# Changes to a nanobody against an XVIPCD domain-containing protein

The target is an XVIPCD domain-containing protein from Xanthomonas campestris pv. translucens.

Target sequence: MHQQCVAGTQALDRQLGRSPDAASACMAASLTDLAARSGLERVDRVLLSEGGRNAQAGERVFVVQGDPKDPDHRWAQMPTDEAVHTPVAQSFERLAEFDQQQALAQTQQAAMQQEVQQQAQRQGAV

Starting nanobody, numbered sequentially along the chain: QVQLVESGGGLVQVGGSLRLSCVVSGSISDNYFAGWYRQAPGKRREMVADIADDGISGYAGSVKGRFTISRDNAKKTSYLQMNNVKPEDTGVYYCRLQNPPIYWGQGTQVTVSS

Structure prediction before any mutation:
Amino acid sequence: MHQQCVAGTQALDRQLGRSPDAASACMAASLTDLAARSGLERVDRVLLSEGGRNAQAGERVFVVQGDPKDPDHRWAQMPTDEAVHTPVAQSFERLAEFDQQQALAQTQQAAMQQEVQQQAQRQGAV
Amino acid sequence: QVQLVESGGGLVQVGGSLRLSCVVSGSISDNYFAGWYRQAPGKRREMVADIADDGISGYAGSVKGRFTISRDNAKKTSYLQMNNVKPEDTGVYYCRLQNPPIYWGQGTQVTVSS
Repeated sequence: MHQQCVAGTQALDRQLGRSPDAASACMAASLTDLAARSGLERVDRVLLSEGGRNAQAGERVFVVQGDPKDPDHRWAQMPTDEAVHTPVAQSFERLAEFDQQQALAQTQQAAMQQEVQQQAQRQGAV
Repeated sequence: QVQLVESGGGLVQVGGSLRLSCVVSGSISDNYFAGWYRQAPGKRREMVADIADDGISGYAGSVKGRFTISRDNAKKTSYLQMNNVKPEDTGVYYCRLQNPPIYWGQGTQVTVSS
């Protein structure tokens, strides 16, 4: 996912006539964390707001999974200013913490399901 | 178990107004994105409007300036205010939520008559 956010950010820089810089690296890391927290499995596009989303042009940055014309696409967004100013290390720290929390939650859910099944077997419930 | 219940569809005259509502039933946090899509006969389902959890909204070019999406998180409801409707706005309107999973309503018919 991070490499896709890097590629999307590089495409955005080219579109704007910019060279990649430290802000580009911060954005790619921030968008990786955003996409993961929003339940995206991949990032196919990185876009800026165009001024039709009650935000000024460039004020928000978007990540998109799939084709925007496909009703099953997914999207997420954050303030551009936050994306370019959040340190890369901080974004990956937050992502690592999120991934750890998700793994723990899945383990706890599986344990709860097993305990419910064992209680049903002891009580003879069908 | 999240369910979407659409209402407000019906017959409306050209140039008229209609408000669609989508009520979310079940337990869901307020961090979902809401949207309205429509499908005209013989066409694919297309985006009309969407709104993020923080209120940032977007519109298809064909409805910009005429339609407004909004949300009321206390009521778990999204709205599509349709003003100055045109015959090409006729179709089935679906509400869509993105949490992590995507949820769809069953659709509500909007018919614009001359």

All structures and binding changes below were computed by a prediction model, not measured.

Round 1. The binder received two CDR2 changes, D50N and S57D. D50 had rested against target W75, and S57 had formed a backbone hydrogen bond with target N54. The variant scored below the starting design, which stayed the running best. No reliable pose emerged. Removing one negative charge and adding another may have unsettled the loop, but the two effects could not be separated.

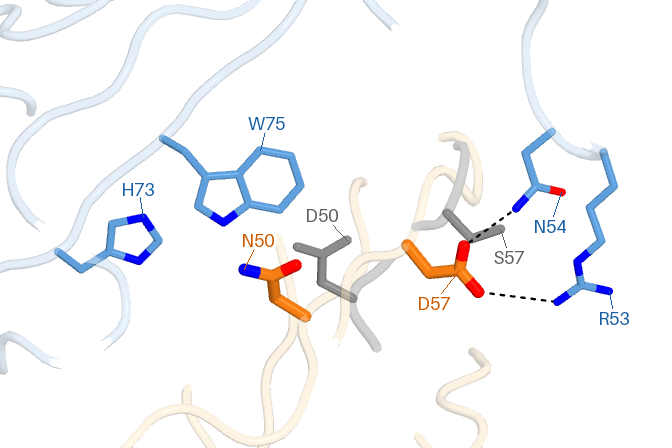
Binder changes S57D and D50N near target R53, N54, H73 and W75, with old side chains gray, new ones orange and target residues blue. Only one of the repeated predictions is pictured each time, with dashes for its possible hydrogen bonds; the description keeps to bonds found in a majority of the models.

Round 2. A52V, G55N and I56N in CDR2 were combined with R96A in CDR3. A52 had touched target W75 and Q77, G55 and I56 had met N54, I56 had also reached R60, and R96 had hydrogen-bonded to the backbone of P71 and H73. Computed binding went down sharply, and the pose became uncertain. Alanine cannot make arginine's side-chain bonds, a plausible cost, though any of the changes could have contributed.

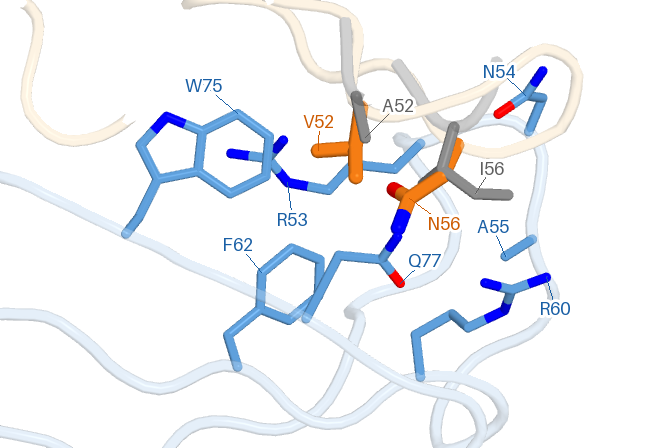
I56N and A52V, laid onto the earlier pose, near target N54, R60, W75 and Q77.

Round 3. P100L replaced a CDR3 proline that shared a backbone hydrogen bond with target R74. The change was computed to be strongly unfavorable. With no dependable pose to inspect, one possibility is that leucine altered the loop's shape in a way its neighbors, as they then stood, could not accommodate.

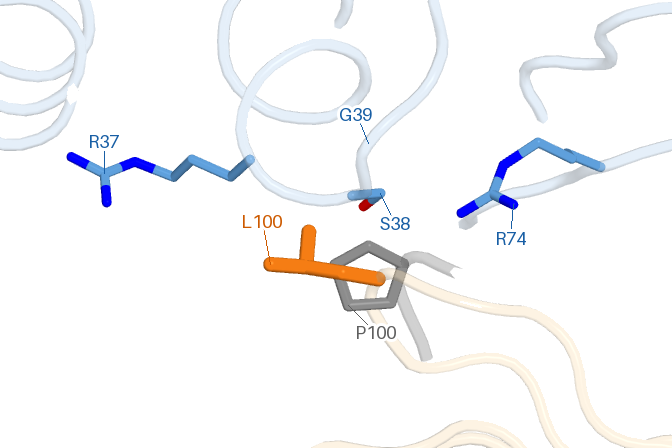
P100L beside target R37, S38, G39 and R74.

Round 4. I51L altered a CDR2 residue that only grazed target W75. The variant scored far below the running best and could not be placed reliably. Such a slight contact does not explain the drop; isoleucine's branching may instead have supported the binder's own fold.

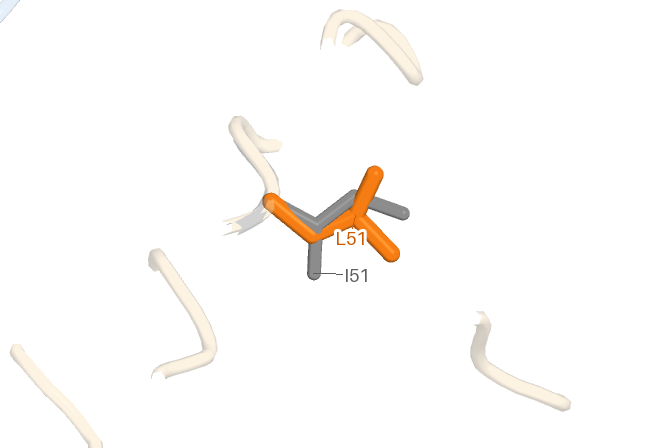
I51L laid onto the earlier pose, with no target residue close enough to be drawn.

Round 5. D50T changed only the binder aspartate lying against target W75. Computed binding fell steeply, leaving no trustworthy pose. Threonine is neutral and branches close to the backbone, so aspartate's charge, its shape or both probably mattered here.

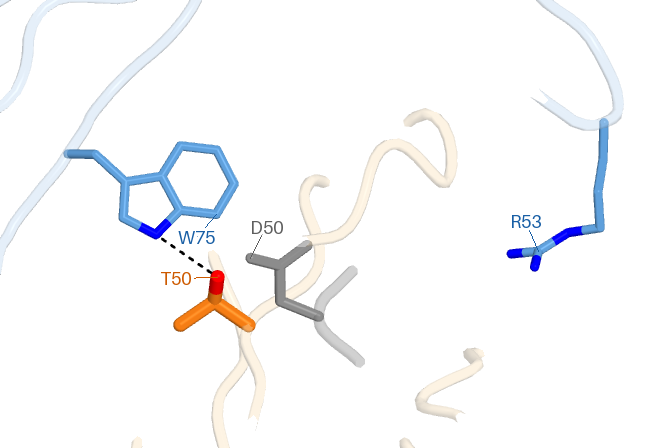
D50T near target R53 and W75.

Round 6. I56F put an aromatic ring in CDR2 where isoleucine had contacted target N54 and R60. This scored above the starting design and became the running best. F56 lay against target R60, F62 and Q77, although binder G55 lost its backbone hydrogen bond to N54. The broad ring probably covered this patch better, since it can pair with another aromatic and lie along an arginine.

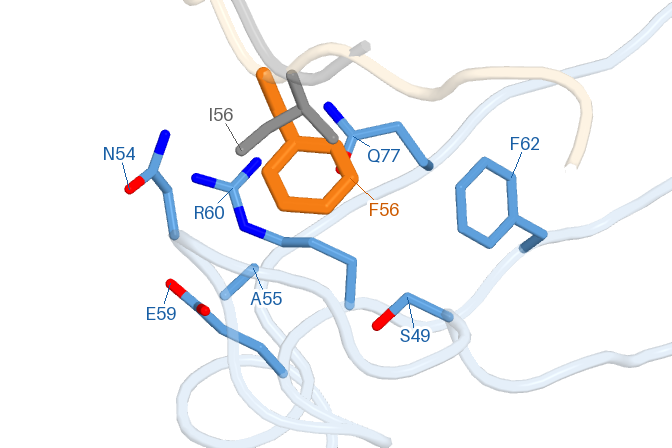
I56F among target N54, A55, R60, F62 and Q77.

Round 7. A52L enlarged a small CDR2 residue that had sat by target W75 and Q77 in the starting design. It was computed to be highly unfavorable, and no clear pose was found. The likely reason was crowding, with too little room for leucine between the chains.

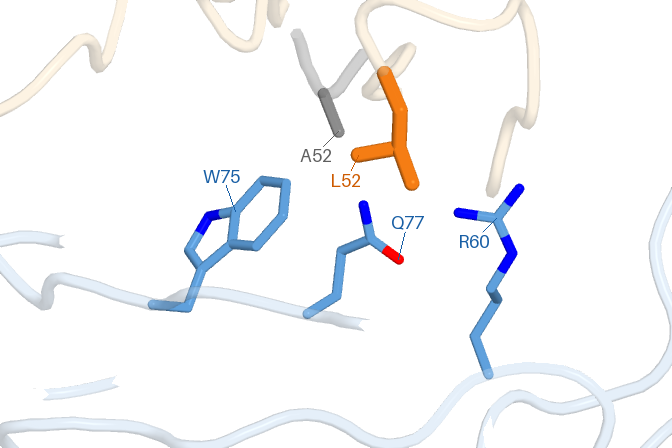
A52L near target R60, W75 and Q77.

Round 8. G58L in CDR2 was paired with I102L in CDR3. G58 had made no consistent contact, while I102 had touched target D72 and R74. Computed binding went up, and both changes were carried forward. L58 reached target F62 and W75, L102 kept only D72, and binder A52 lost touch with W75. New hydrophobic contact with the aromatic rings offers a plausible explanation, but neither change was tested alone.

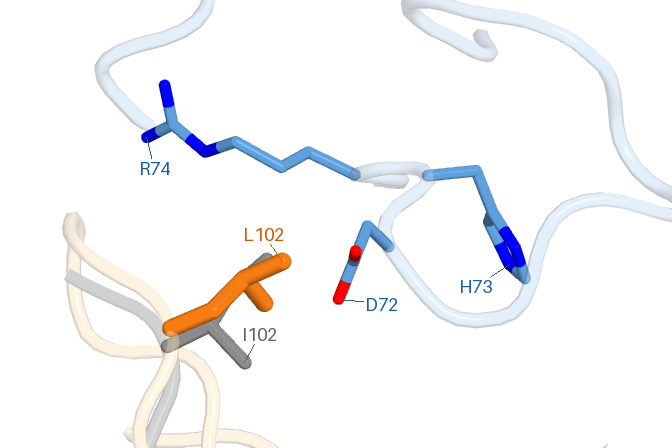
I102L beside target D72, H73 and R74.

Round 9. F56N and P100Q introduced amides into the binder. F56 had covered target R60, F62 and Q77, and P100 had a backbone hydrogen bond to R74. The pair scored well below the running best. N56 still touched R60 and F62 but not Q77, and Q100 kept the backbone bond. Elsewhere, binder Y37 gained a hydrogen bond to target H73 while binder W104 lost one to D72. Giving up the ring's broad surface may have hurt, as may releasing the proline's constraint.

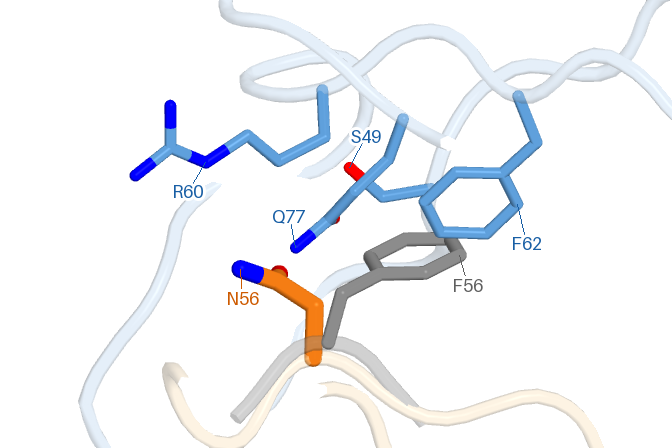
F56N near target S49, R60, F62 and Q77, with the old binder laid onto the new pose.

Round 10. D50S shortened the binder residue against target W75, and L102F enlarged the one against D72. Computed binding dropped heavily, with no convincing pose. The result matched the earlier losses on replacing D50, although a bulky ring beside the target's acidic loop residue could also have interfered.

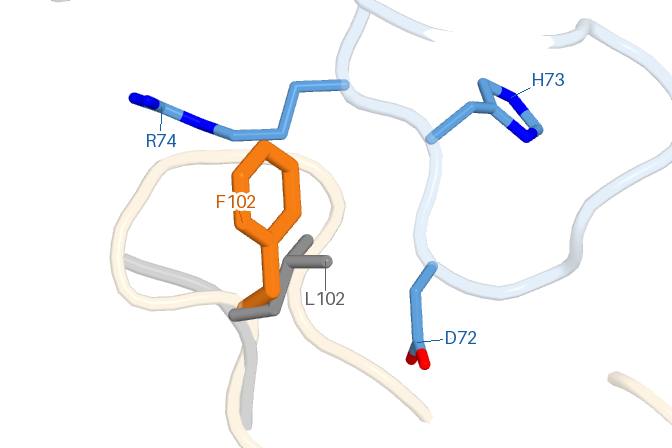
L102F, laid onto the earlier pose, near target D72, H73 and R74.

Round 11. The binder took A52M, R96D, Q98E and P101T together. A52 had touched target Q77, R96 had bonded to the backbone of P71 and H73, Q98 had met R74 and bonded to the W75 backbone, and P101 had brushed R74. The set was computed to be very unfavorable and gave no reliable pose. Carboxylates normally cannot donate hydrogen bonds to backbone carbonyls, and methionine may have crowded position 52, but no single cause could be assigned.

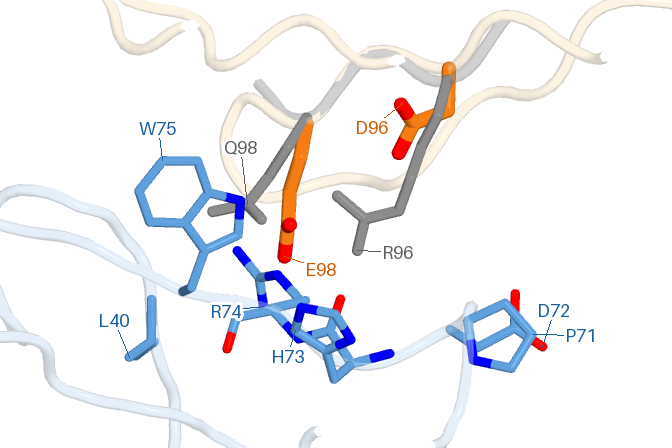
Q98E and R96D, laid onto the earlier pose, near target P71, D72, H73, R74 and W75.

Round 12. R96Q tested the binder arginine that bonded to the backbone of target P71 and H73. The variant scored far below the running best, and its placement was uncertain. Glutamine can donate hydrogen bonds, but it is shorter and uncharged, so this loop probably called for arginine's reach or positive charge.

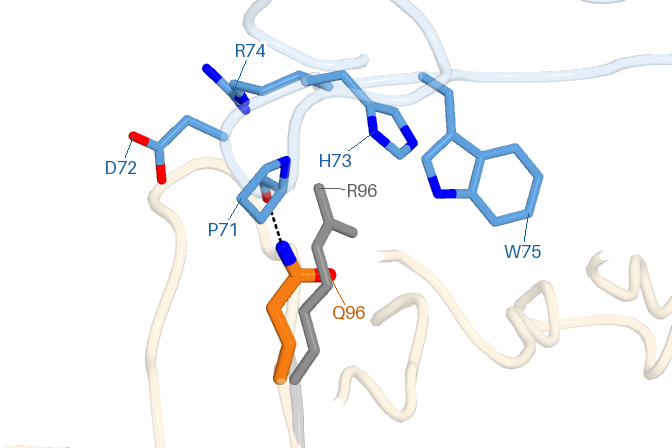
R96Q near target P71, D72, H73, R74 and W75.

Round 13. S57T added a methyl group to a CDR2 residue that by now had no regular contact with the target. Computed binding was essentially unchanged, and the running best kept serine. T57 made no lasting contact either, which likely explains the tolerance.

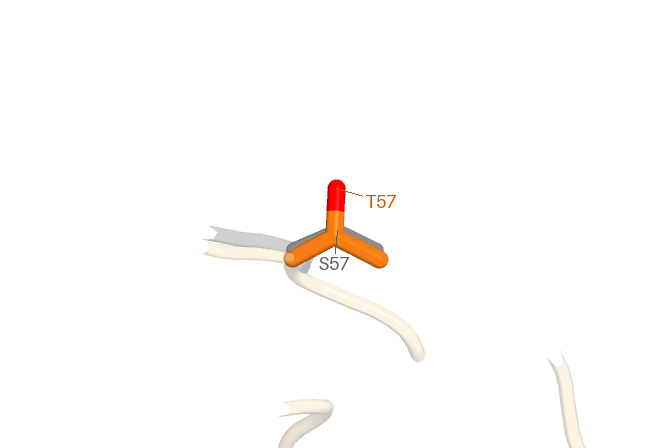
S57T, with no target residue close enough to be drawn.

Round 14. F33Y added a hydroxyl to the CDR1 ring resting on target W75 and A76. The change was computed to be favorable and joined the running best. Y33 kept those contacts, touched target Q77 and hydrogen-bonded to its backbone. The hydroxyl apparently found a polar partner without disturbing the ring's fit.

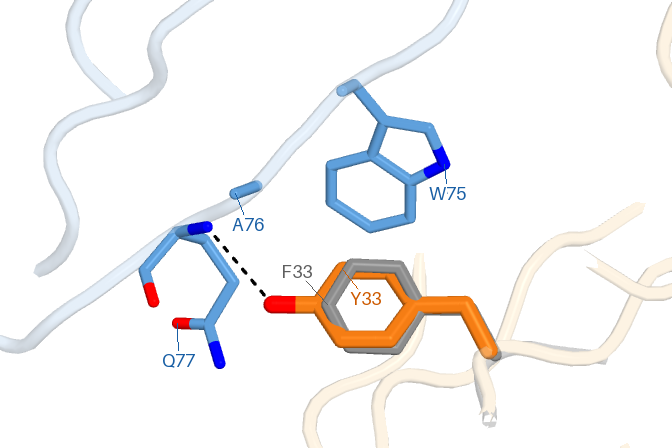
F33Y beside target W75, A76 and Q77.

Round 15. N99G removed a CDR3 side chain that had no stable target contact. The variant scored about level with the running best and was not kept. G99 formed a backbone hydrogen bond with target R74, but greater loop flexibility may have offset any benefit.

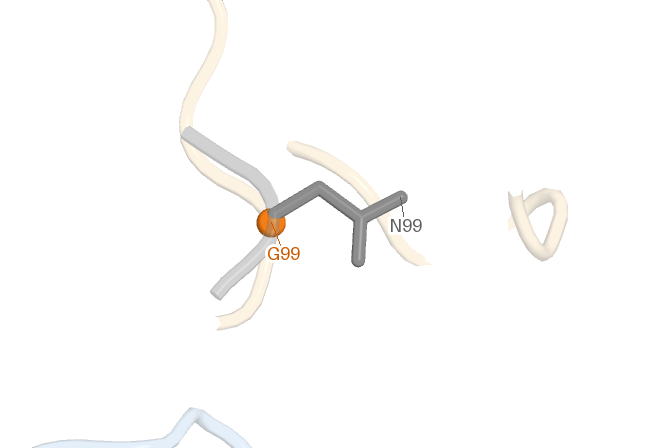
N99G, with no target residue close enough to be drawn.

Round 16. Y33F was combined with D50V in the binder. Y33 had touched target W75, A76 and Q77 and bonded to the Q77 backbone, while D50 had leaned on W75. Computed binding went down substantially. F33 lost the Q77 interactions and V50 still touched W75, which binder L58 no longer reached, though binder A52 and Q98 now lay against it. Undoing round 14 probably cost something, and the result also suggested that a hydrophobic contact could not stand in for aspartate.

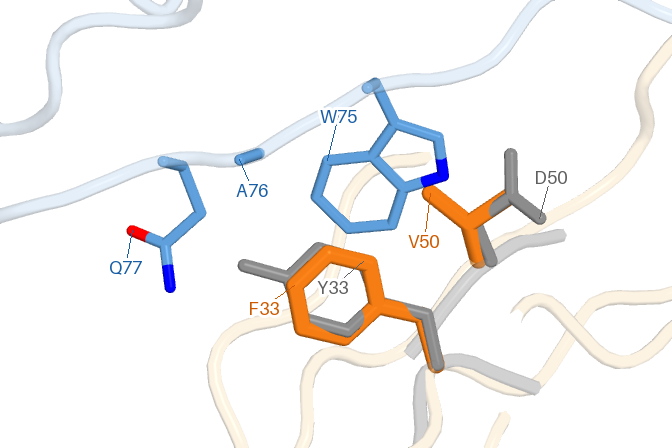
Y33F and D50V near target W75, A76 and Q77.

Round 17. D53P in CDR2 accompanied N99G, P100L and P101G in CDR3. D53 and N99 had lacked steady contacts, P100 had a backbone bond to target R74, and P101 had skimmed R74. The variant scored above the running best, and all four changes were kept. L100 retained the backbone bond and reached target F98, G99 lightly touched S38 and G39, G101 still skimmed R74, and P53 made no steady contact. Binder N31 gained a hydrogen bond to the target R37 backbone, and binder D50 gained one to W75. P100L alone had been unfavorable in round 3, so the flanking glycines may have let leucine settle, though D53P or the changes kept since then could also have mattered.

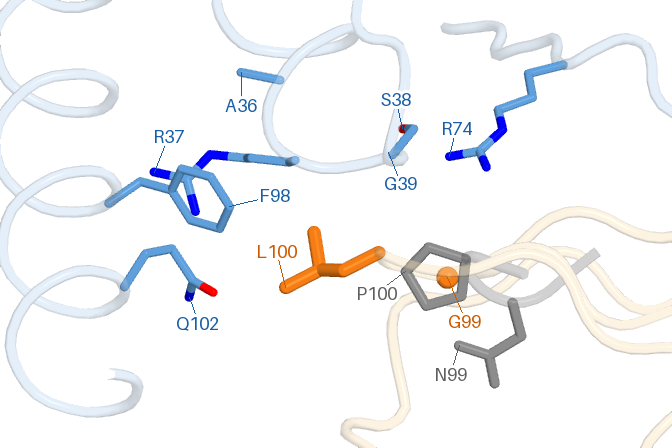
P100L and N99G near target R37, S38, G39, R74, F98 and Q102.

Round 18. F56Y added a hydroxyl to the binder ring contacting target N54, A55, R60, F62 and Q77. Computed binding stayed about the same, and F56 was retained. Y56 kept R60, F62 and Q77, lost N54 and A55, and showed no new hydrogen bond. The ring itself seemed to be what counted.

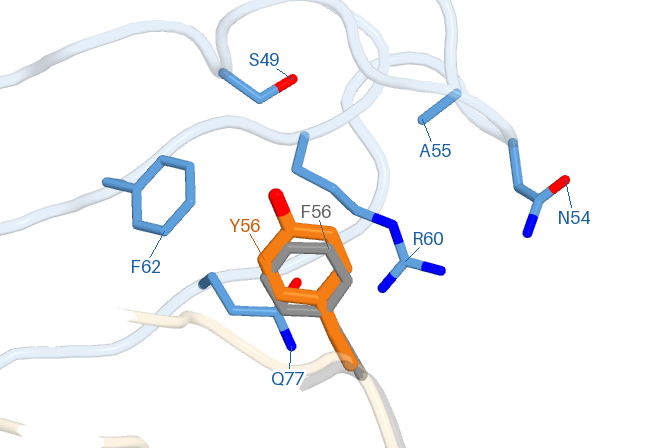
F56Y among target N54, A55, R60, F62 and Q77.

The best design overall came from round 17 and carried F33Y, D53P, I56F, G58L, N99G, P100L, P101G and I102L. It scored far above the start, with a confidently predicted interface.

Final sequence: QVQLVESGGGLVQVGGSLRLSCVVSGSISDNYYAGWYRQAPGKRREMVADIAPDGFSLYAGSVKGRFTISRDNAKKTSYLQMNNVKPEDTGVYYCRLQGLGLYWGQGTQVTVSS

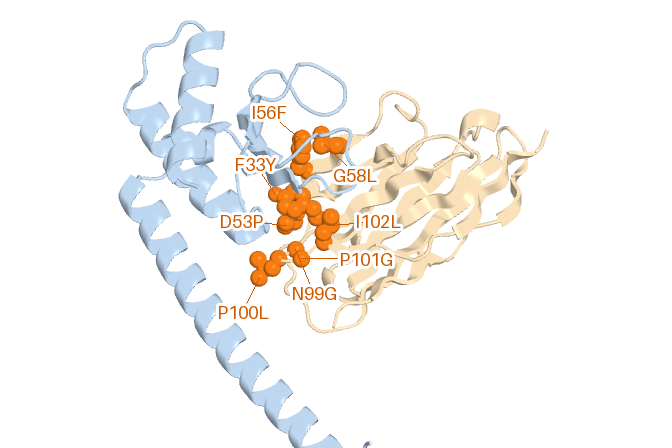
The final complex, with the target pale blue, the binder pale orange and side chains that differ from the start shown as orange spheres.

The predictions favor a binder that covers the target strand from R74 to Q77 and the neighboring R60 and F62 with well-fitted rings and precise hydrogen bonds. Binder position 33 did best as tyrosine, bonding to the Q77 backbone, and position 56 as an aromatic, either phenylalanine or tyrosine. Leucine at 58 reached F62 and W75, though its benefit was seen only alongside I102L.

The predictions also favor keeping binder D50 against target W75, a small alanine at 52, isoleucine at 51, and R96 against the backbone of target P71 and H73. Binder D54, salt-bridged to target R60, and W104, against target P71 and D72, also lined the interface but were never varied, while Q98, bonded to the W75 backbone, was never changed alone. Leucine at 100 reached target F98 and was favored only in the combination that included flanking glycines. The changes to avoid, by these predictions, are neutral replacements for D50, added bulk at 52, leucine at 51, shorter or acidic residues at 96, and probably a small polar side chain at 56.